Researcher: A tryptophan sits on a helix among lysines and an arginine, beside a long loop. That is the site on our target, an IS200/IS605 family transposase from a Cloacimonadota bacterium.

The target sequence is: MPGSSLSCLLYHIIFSVKNRQTKIRNPERNRLFQYMGGIINTIGGKPVIINGMDDHVHLLCFLPRHLSISEMVKTIKGKSSWWLNRTFTDRSFPFHWQEGYCVFSVSPEAIDKVKHYILQQDEHHRSMTYNDEFMRYYDKLISVQGKEEEGDGSESD

The starting minibinder, 85 residues long, is: DEDDEEKVKELAEKLKELAEEAKEAIKKSSGKDKKKIFWKYFNKIYDLLDDPMDDPEMLDAFLDEGGFKDFDDFMDYIYDFVFNR

The two are predicted to dock like this:
């Protein structure tokens, strides 16, 4: 129908564990990713793929129209850490996400490339740490936008 | 909405009371029991948070009211309070 709006609010979201001492453990990993998909569905988004390593996660998902990116990320991080700590109470210290996140919009043409990249996390991290991957994104964005404009979606330390 | 603000304030008061109870229980416990007691109270705190966790706008309002950057920042504060950090 003419007059209808078309949008692609698809985002690649990345965030890491706090202090690297609160790793995502192997028995927790698949359940955590499934739970994150459920969170995204519940708030009206749509998950495409979720994967990651013991120290960070990659989410590809559609943003619900009524939430900001920050509200969605706060909810995903908050509910997932809440669920993880509630489900696995054998830690000496509660699991925590690091403050901040990376987010990049994904064009319709790039969907399959980004999905493949997220699926191949084990392969990418055989020779590249999370910090190396983060610096790659940071450097690329700085070369296009400038440093001060970069600060909106990430937090160091 | 004034009703939502009232709910946030009520939640904050209930969580404060529960954290104070946890702090006293931890203070009275032996070192080996502190972890068990902590997780007992943490689960009660999580139960109070079930409804806010399903409402992103309410969760965001709760965190902003307390000056917390995100949920994990809030939980770090609770942990430090309970263990006298």
């Amino acid at each position: 129908m003419p007059g209808s709006s078309l949008s692609c609010l698809l985002y690649h979201i990345i965030f890491s564990v706090k202090n690297r001492q609160t790793k995502i453990r192997n028995p927790e990993r698949n359940r955590l990713f499934q739970y994150m998909g459920g969170i995204i569905n519940t708030i009206g988004g749509k998950p495409v793929i979720i994967n990651g390593m013991d120290d960070h996660v990659h989410l590809l998902c559609f943003l619900p129209r009524h939430l900001s990116i920050s509200e969605m990320v706060k909810t995903i991080k908050g509910k997932s850490s809440w669920w993880l700590n509630r489900t696995f109470t054998d830690r000496s210290f509660p699991f925590h996400w690091q403050e901040g996140y990376c987010v990049f919009s994904v064009s319709p043409e790039a969907i399959d490339k980004v999905k493949h990249y997220i699926l191949q996390q084990d392969e990418h991290h055989r020779s590249m740490t999370y910090n190396d991957e983060f610096m790659r994104y940071y450097d690329k964005l700085i070369s296009v936008q400038g440093k001060e404009e970069e600060g909106d979606g990430s937090e160091s330390d | 909405d004034e009703d939502d603000e009232e709910k946030v304030k009520e939640l904050a008061e209930k969580l404060k009371e529960l954290a104070e109870e946890a702090k006293e229980a931890i203070k009275k416990s032996s070192g080996k029991d502190k972890k068990k007691i902590f997780w007992k109270y943490f689960n009660k705190i999580y139960d109070l948070l079930d409804d806010p966790m399903d409402d992103p706008e309410m969760l965001d309002a709760f965190l902003d009211e307390g000056g917390f950057k995100d949920f994990d920042d809030f939980m770090d504060y609770i942990y430090d309070f309970v263990f006298n950090r």

Modeller: All the structures and binding outcomes we discuss are computed, and none is measured.

Researcher: How does the binder fare with D33→E and Y46→L, both in helix 2?

Modeller: They bring a large predicted gain, and this candidate becomes the template for further mutations. Position 33 has no lasting target contact either way. Like the tyrosine, L46 lies against target W82, N85 and R86 and makes a backbone hydrogen bond with W82. The smaller leucine may fit better, though neither mutation is tested alone.

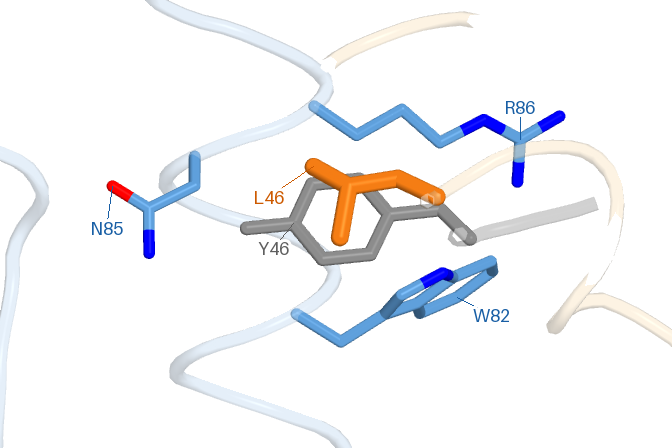
Binder Y46→L beside target W82, N85 and R86, with the old side chain gray, the new one orange and target residues blue. In every panel, a dashed line is a polar contact in that particular model; a bond that most other predictions lack is treated as absent in the text.

Researcher: What about D72→G and M75→D in helix 4?

Modeller: The pair is computed to be strongly unfavorable, with no reliable bound structure. In the template, D72 hydrogen-bonds to target S81 and touches W97, while binder M75 meets target H96. Glycine removes a polar side chain and may loosen the helix, and aspartate puts charge into a nonpolar contact.

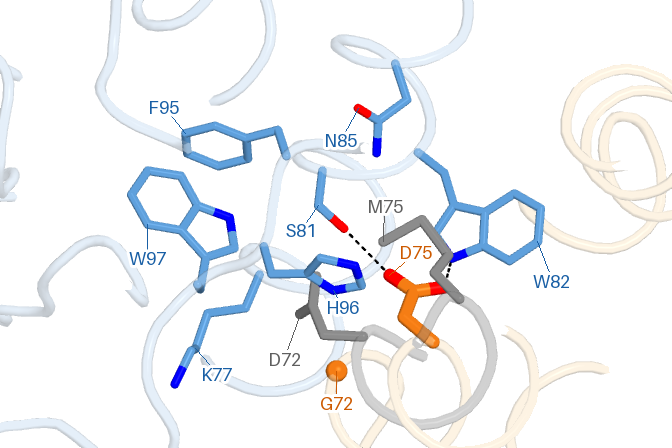
Binder D72→G and M75→D near target S81, H96 and W97.

Researcher: And F38→E with M53→L, in helix 2?

Modeller: That is a large predicted loss, leaving the binder's placement uncertain. F38 rests on target P94, and binder M53 on target K79 and W82. Glutamate probably suits proline less than an aromatic ring does, but leucine could also contribute.

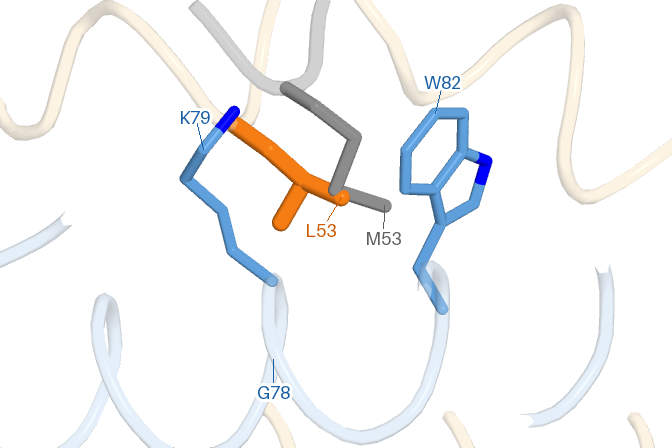
Binder M53→L beside target G78, K79 and W82.

Researcher: Suppose the same helix takes K35→V and M53→I.

Modeller: Predicted binding diminishes sharply, and no dependable complex emerges. K35 ordinarily touches target S92. Both mutations replace long, flexible side chains with ones branched near the backbone, which may cost reach and helix stability.

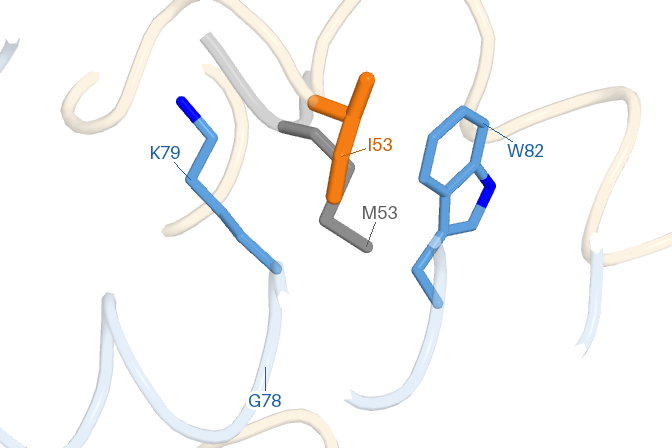
Binder M53→I, from the paired mutations, with target G78, K79 and W82.

Researcher: What does M53→I do alone?

Modeller: It gives a predicted loss, though a milder one, suggesting that K35→V adds to the pair's cost. Isoleucine still meets target K79 and W82 and also touches G78, so the contacts alone don't explain the decline.

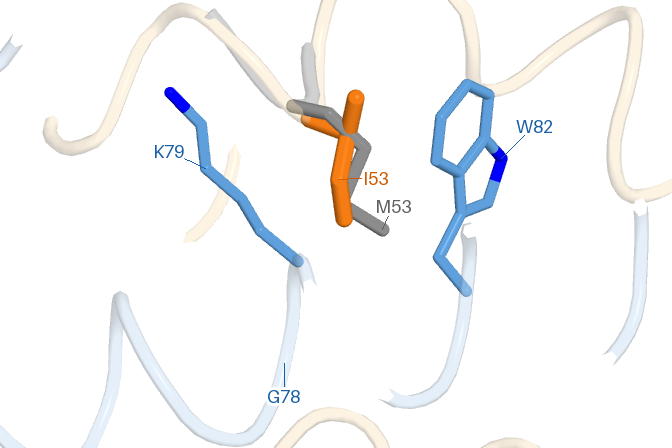
The single binder mutation M53→I with target G78, K79 and W82.

Researcher: How about L63→P in helix 3 and D76→N in helix 4?

Modeller: They are predicted to diminish binding greatly, with no trustworthy arrangement. L63 only grazes target K74, but proline could break its helix. Binder D76 forms a salt bridge with target K18 and a hydrogen bond with H96, and neutral asparagine cannot keep that charge pairing.

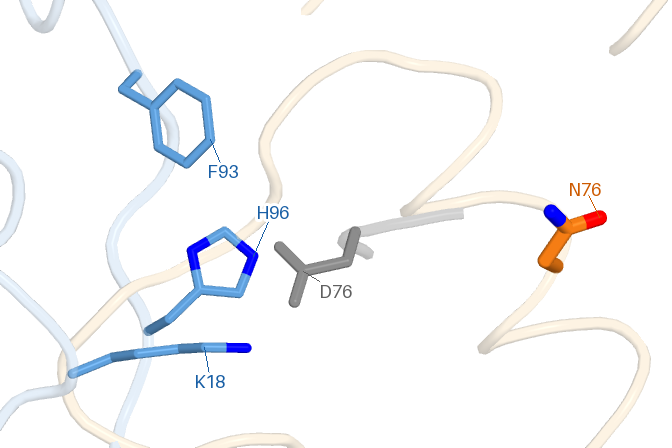
Binder D76→N, overlaid on the template's pose, near target K18, F93 and H96.

Researcher: What follows from D50→S in helix 2 and D70→Q in a loop?

Modeller: Predicted binding is about unchanged, so the template stays. Position 50 trades its contact with target W82 and salt bridge to R86 for a hydrogen bond to R86. Position 70 loses a faint contact with target K74. The binder also shifts, bringing its W39 onto target F93 and off N85 and T89, so gains may offset losses.

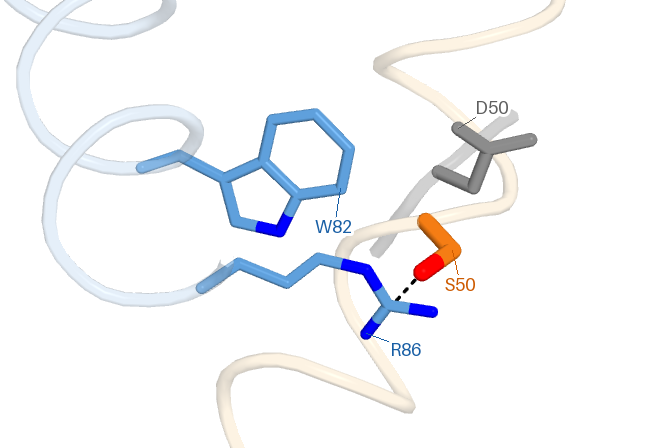
Binder D50→S beside target W82 and R86.

Researcher: And F42→Y, in helix 2?

Modeller: It is computed to be highly unfavorable, and the docking becomes uncertain. F42 lies against target N85 and P94. Tyrosine adds only a hydroxyl, so I infer that this spot lacks room or a hydrogen-bond partner for it.

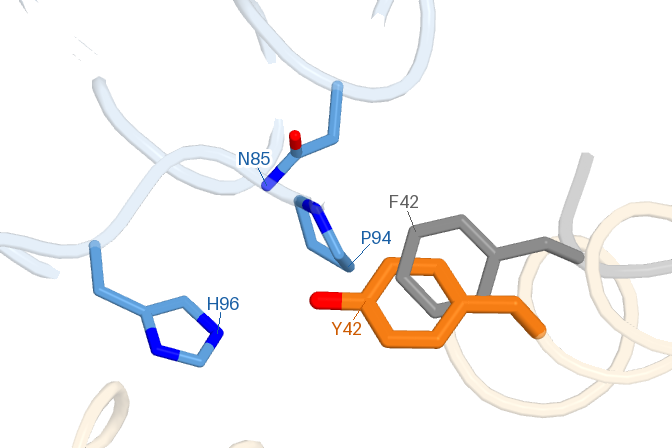
Binder F42→Y among target N85, P94 and H96.

Researcher: What happens with Y79→K in helix 4?

Modeller: A large predicted loss follows, without a credible bound position. The binder's tyrosine covers target F93 and P94. A flexible, charged lysine probably cannot replace its broad ring against those nonpolar surfaces.

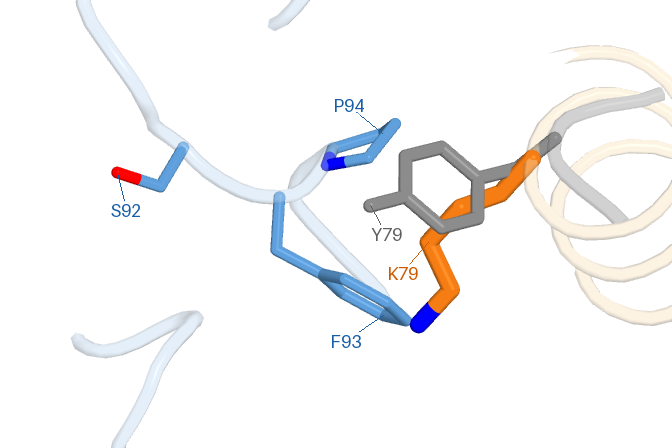
Binder Y79→K, overlaid on the template's pose, near target S92, F93 and P94.

Researcher: Take L46→E in helix 2 with D70→M in the loop.

Modeller: This candidate is predicted to diminish binding severely, and its geometry is unresolved. D70 merely brushes target K74, whereas binder L46 nestles against target W82, N85 and R86. Burying a charge there may be costly despite the nearby arginine, although methionine's effect isn't separated.

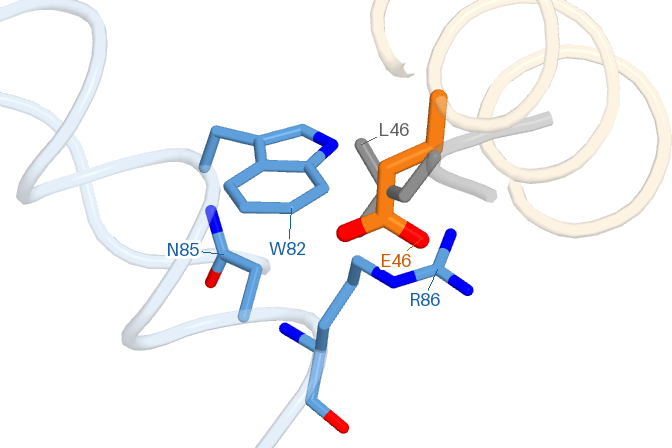
Binder L46→E with target W82, N85 and R86.

Researcher: What of D60→N in helix 3 and F71→H in helix 4?

Modeller: Together they are computed to be very unfavorable, yielding no convincing complex. Asparagine removes the charge that pairs with target K74. Binder F71 lies over target G78 and W82, where glycine leaves room that a smaller, more polar histidine may fill poorly.

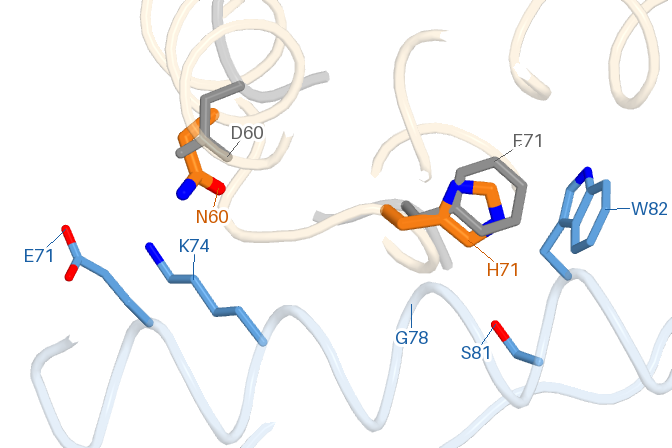
Binder D60→N and F71→H near target K74, G78 and W82.

Researcher: And L49→A in helix 2 with F71→L?

Modeller: The predicted loss is again large, with placement in doubt. L49 only skims target W82. Leucine keeps binder position 71 nonpolar, so phenylalanine's size and shape may matter, but neither candidate isolates that position.

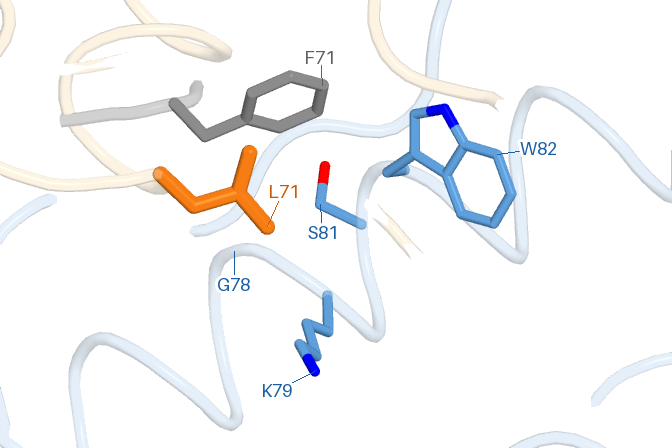
Binder F71→L beside target G78, K79, S81 and W82.

Researcher: How does N43→L in helix 2 fare?

Modeller: It is predicted to boost binding and joins the template. Asparagine scarcely reaches target N85 and T89, while leucine settles against R86 and T89. It probably suits the threonine's methyl group and the arginine's hydrocarbon stem, since even polar residues offer nonpolar surface.

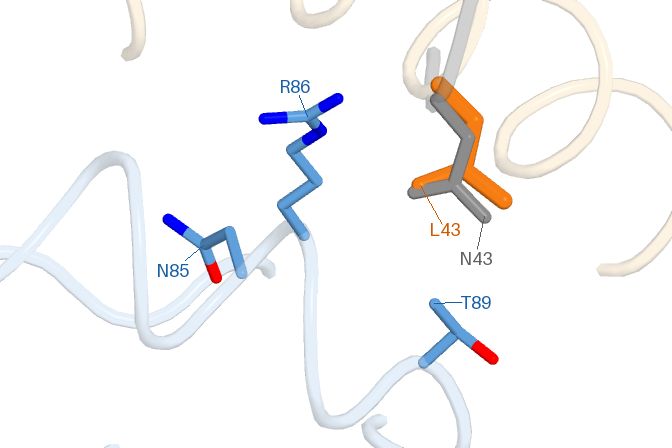
Binder N43→L with target N85, R86 and T89.

Researcher: What about K34→S and D50→E, also in helix 2?

Modeller: They are computed to be favorable, and both carry forward. Position 34 has no persistent target contact before or after. Like the aspartate, E50 touches target W82 and forms a salt bridge with R86. Its extra length might ease that pairing, but the contacts don't establish which mutation helps.

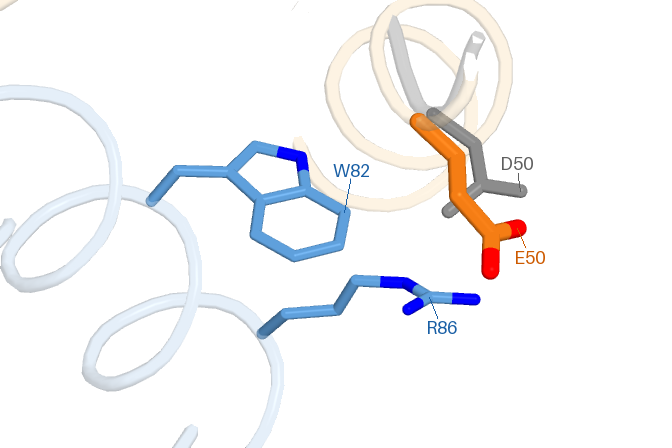
Binder D50→E beside target W82 and R86.

Researcher: Consider D4→Y in helix 1 and F83→I in helix 4.

Modeller: That is a predicted loss, so neither is kept. Position 4 stays off the interface, while I83 gains a contact with target F93. Elsewhere, binder L43 parts from target R86, and binder D72 loses its hydrogen bond to target S81. Such losses may outweigh the new contacts.

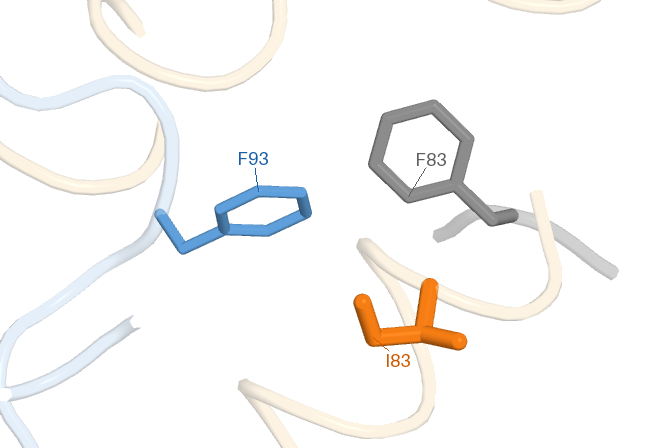
Binder F83→I near target F93, with the template overlaid on the candidate's pose.

Researcher: And K7→Q in helix 1 with L59→F in helix 3?

Modeller: The computed effect is roughly neutral, and the template stands. Neither position holds a steady target contact with either side chain, which may explain the tolerance.

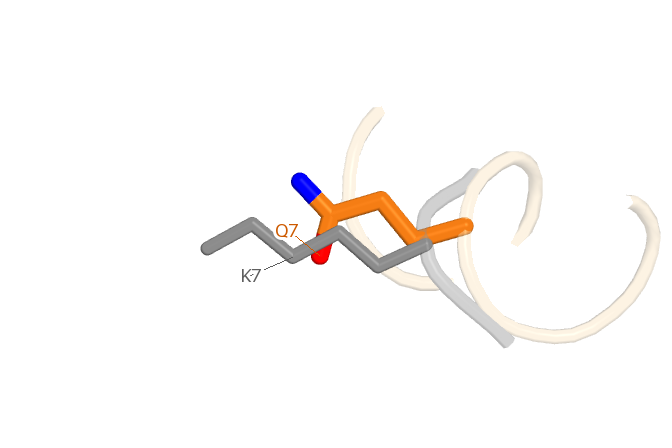
Binder K7→Q, with no target residue close enough to draw.

Researcher: Which design is best overall?

Modeller: The template carrying D33→E, K34→S, N43→L, Y46→L and D50→E, a large predicted gain over the start with a confidently modelled interface.

Its sequence is: DEDDEEKVKELAEKLKELAEEAKEAIKKSSGKESKKIFWKYFLKILDLLEDPMDDPEMLDAFLDEGGFKDFDDFMDYIYDFVFNR

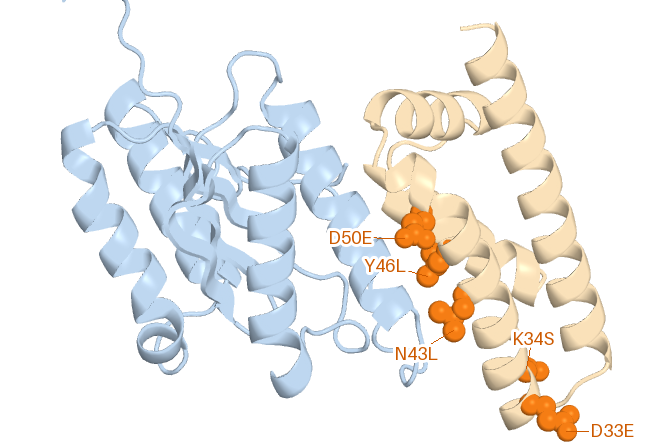
The final complex, with the target pale blue, the binder pale orange and side chains that differ from the start as orange spheres.

Researcher: So what does this target want from a binder?

Modeller: The predictions favor nonpolar packing bordered by acidic residues. Binder L46, M53 and F71 surround target W82, and binder L43 meets target R86 and T89. The binder's aromatic F38, W39, F42 and Y79 gather around target P94. For salt bridges, binder D47 and E50 pair with target R86, while binder D54, D60 and D76 pair with target K79, K74 and K18 respectively. Binder D72 adds hydrogen bonds to target S81 and the W97 backbone.

Single mutations argue against tyrosine at binder position 42, isoleucine at 53 and lysine at 79. Less directly, paired mutations argue against charging the nonpolar contacts, shrinking F71, neutralizing D60 or D76, and putting glycine or proline into the helices.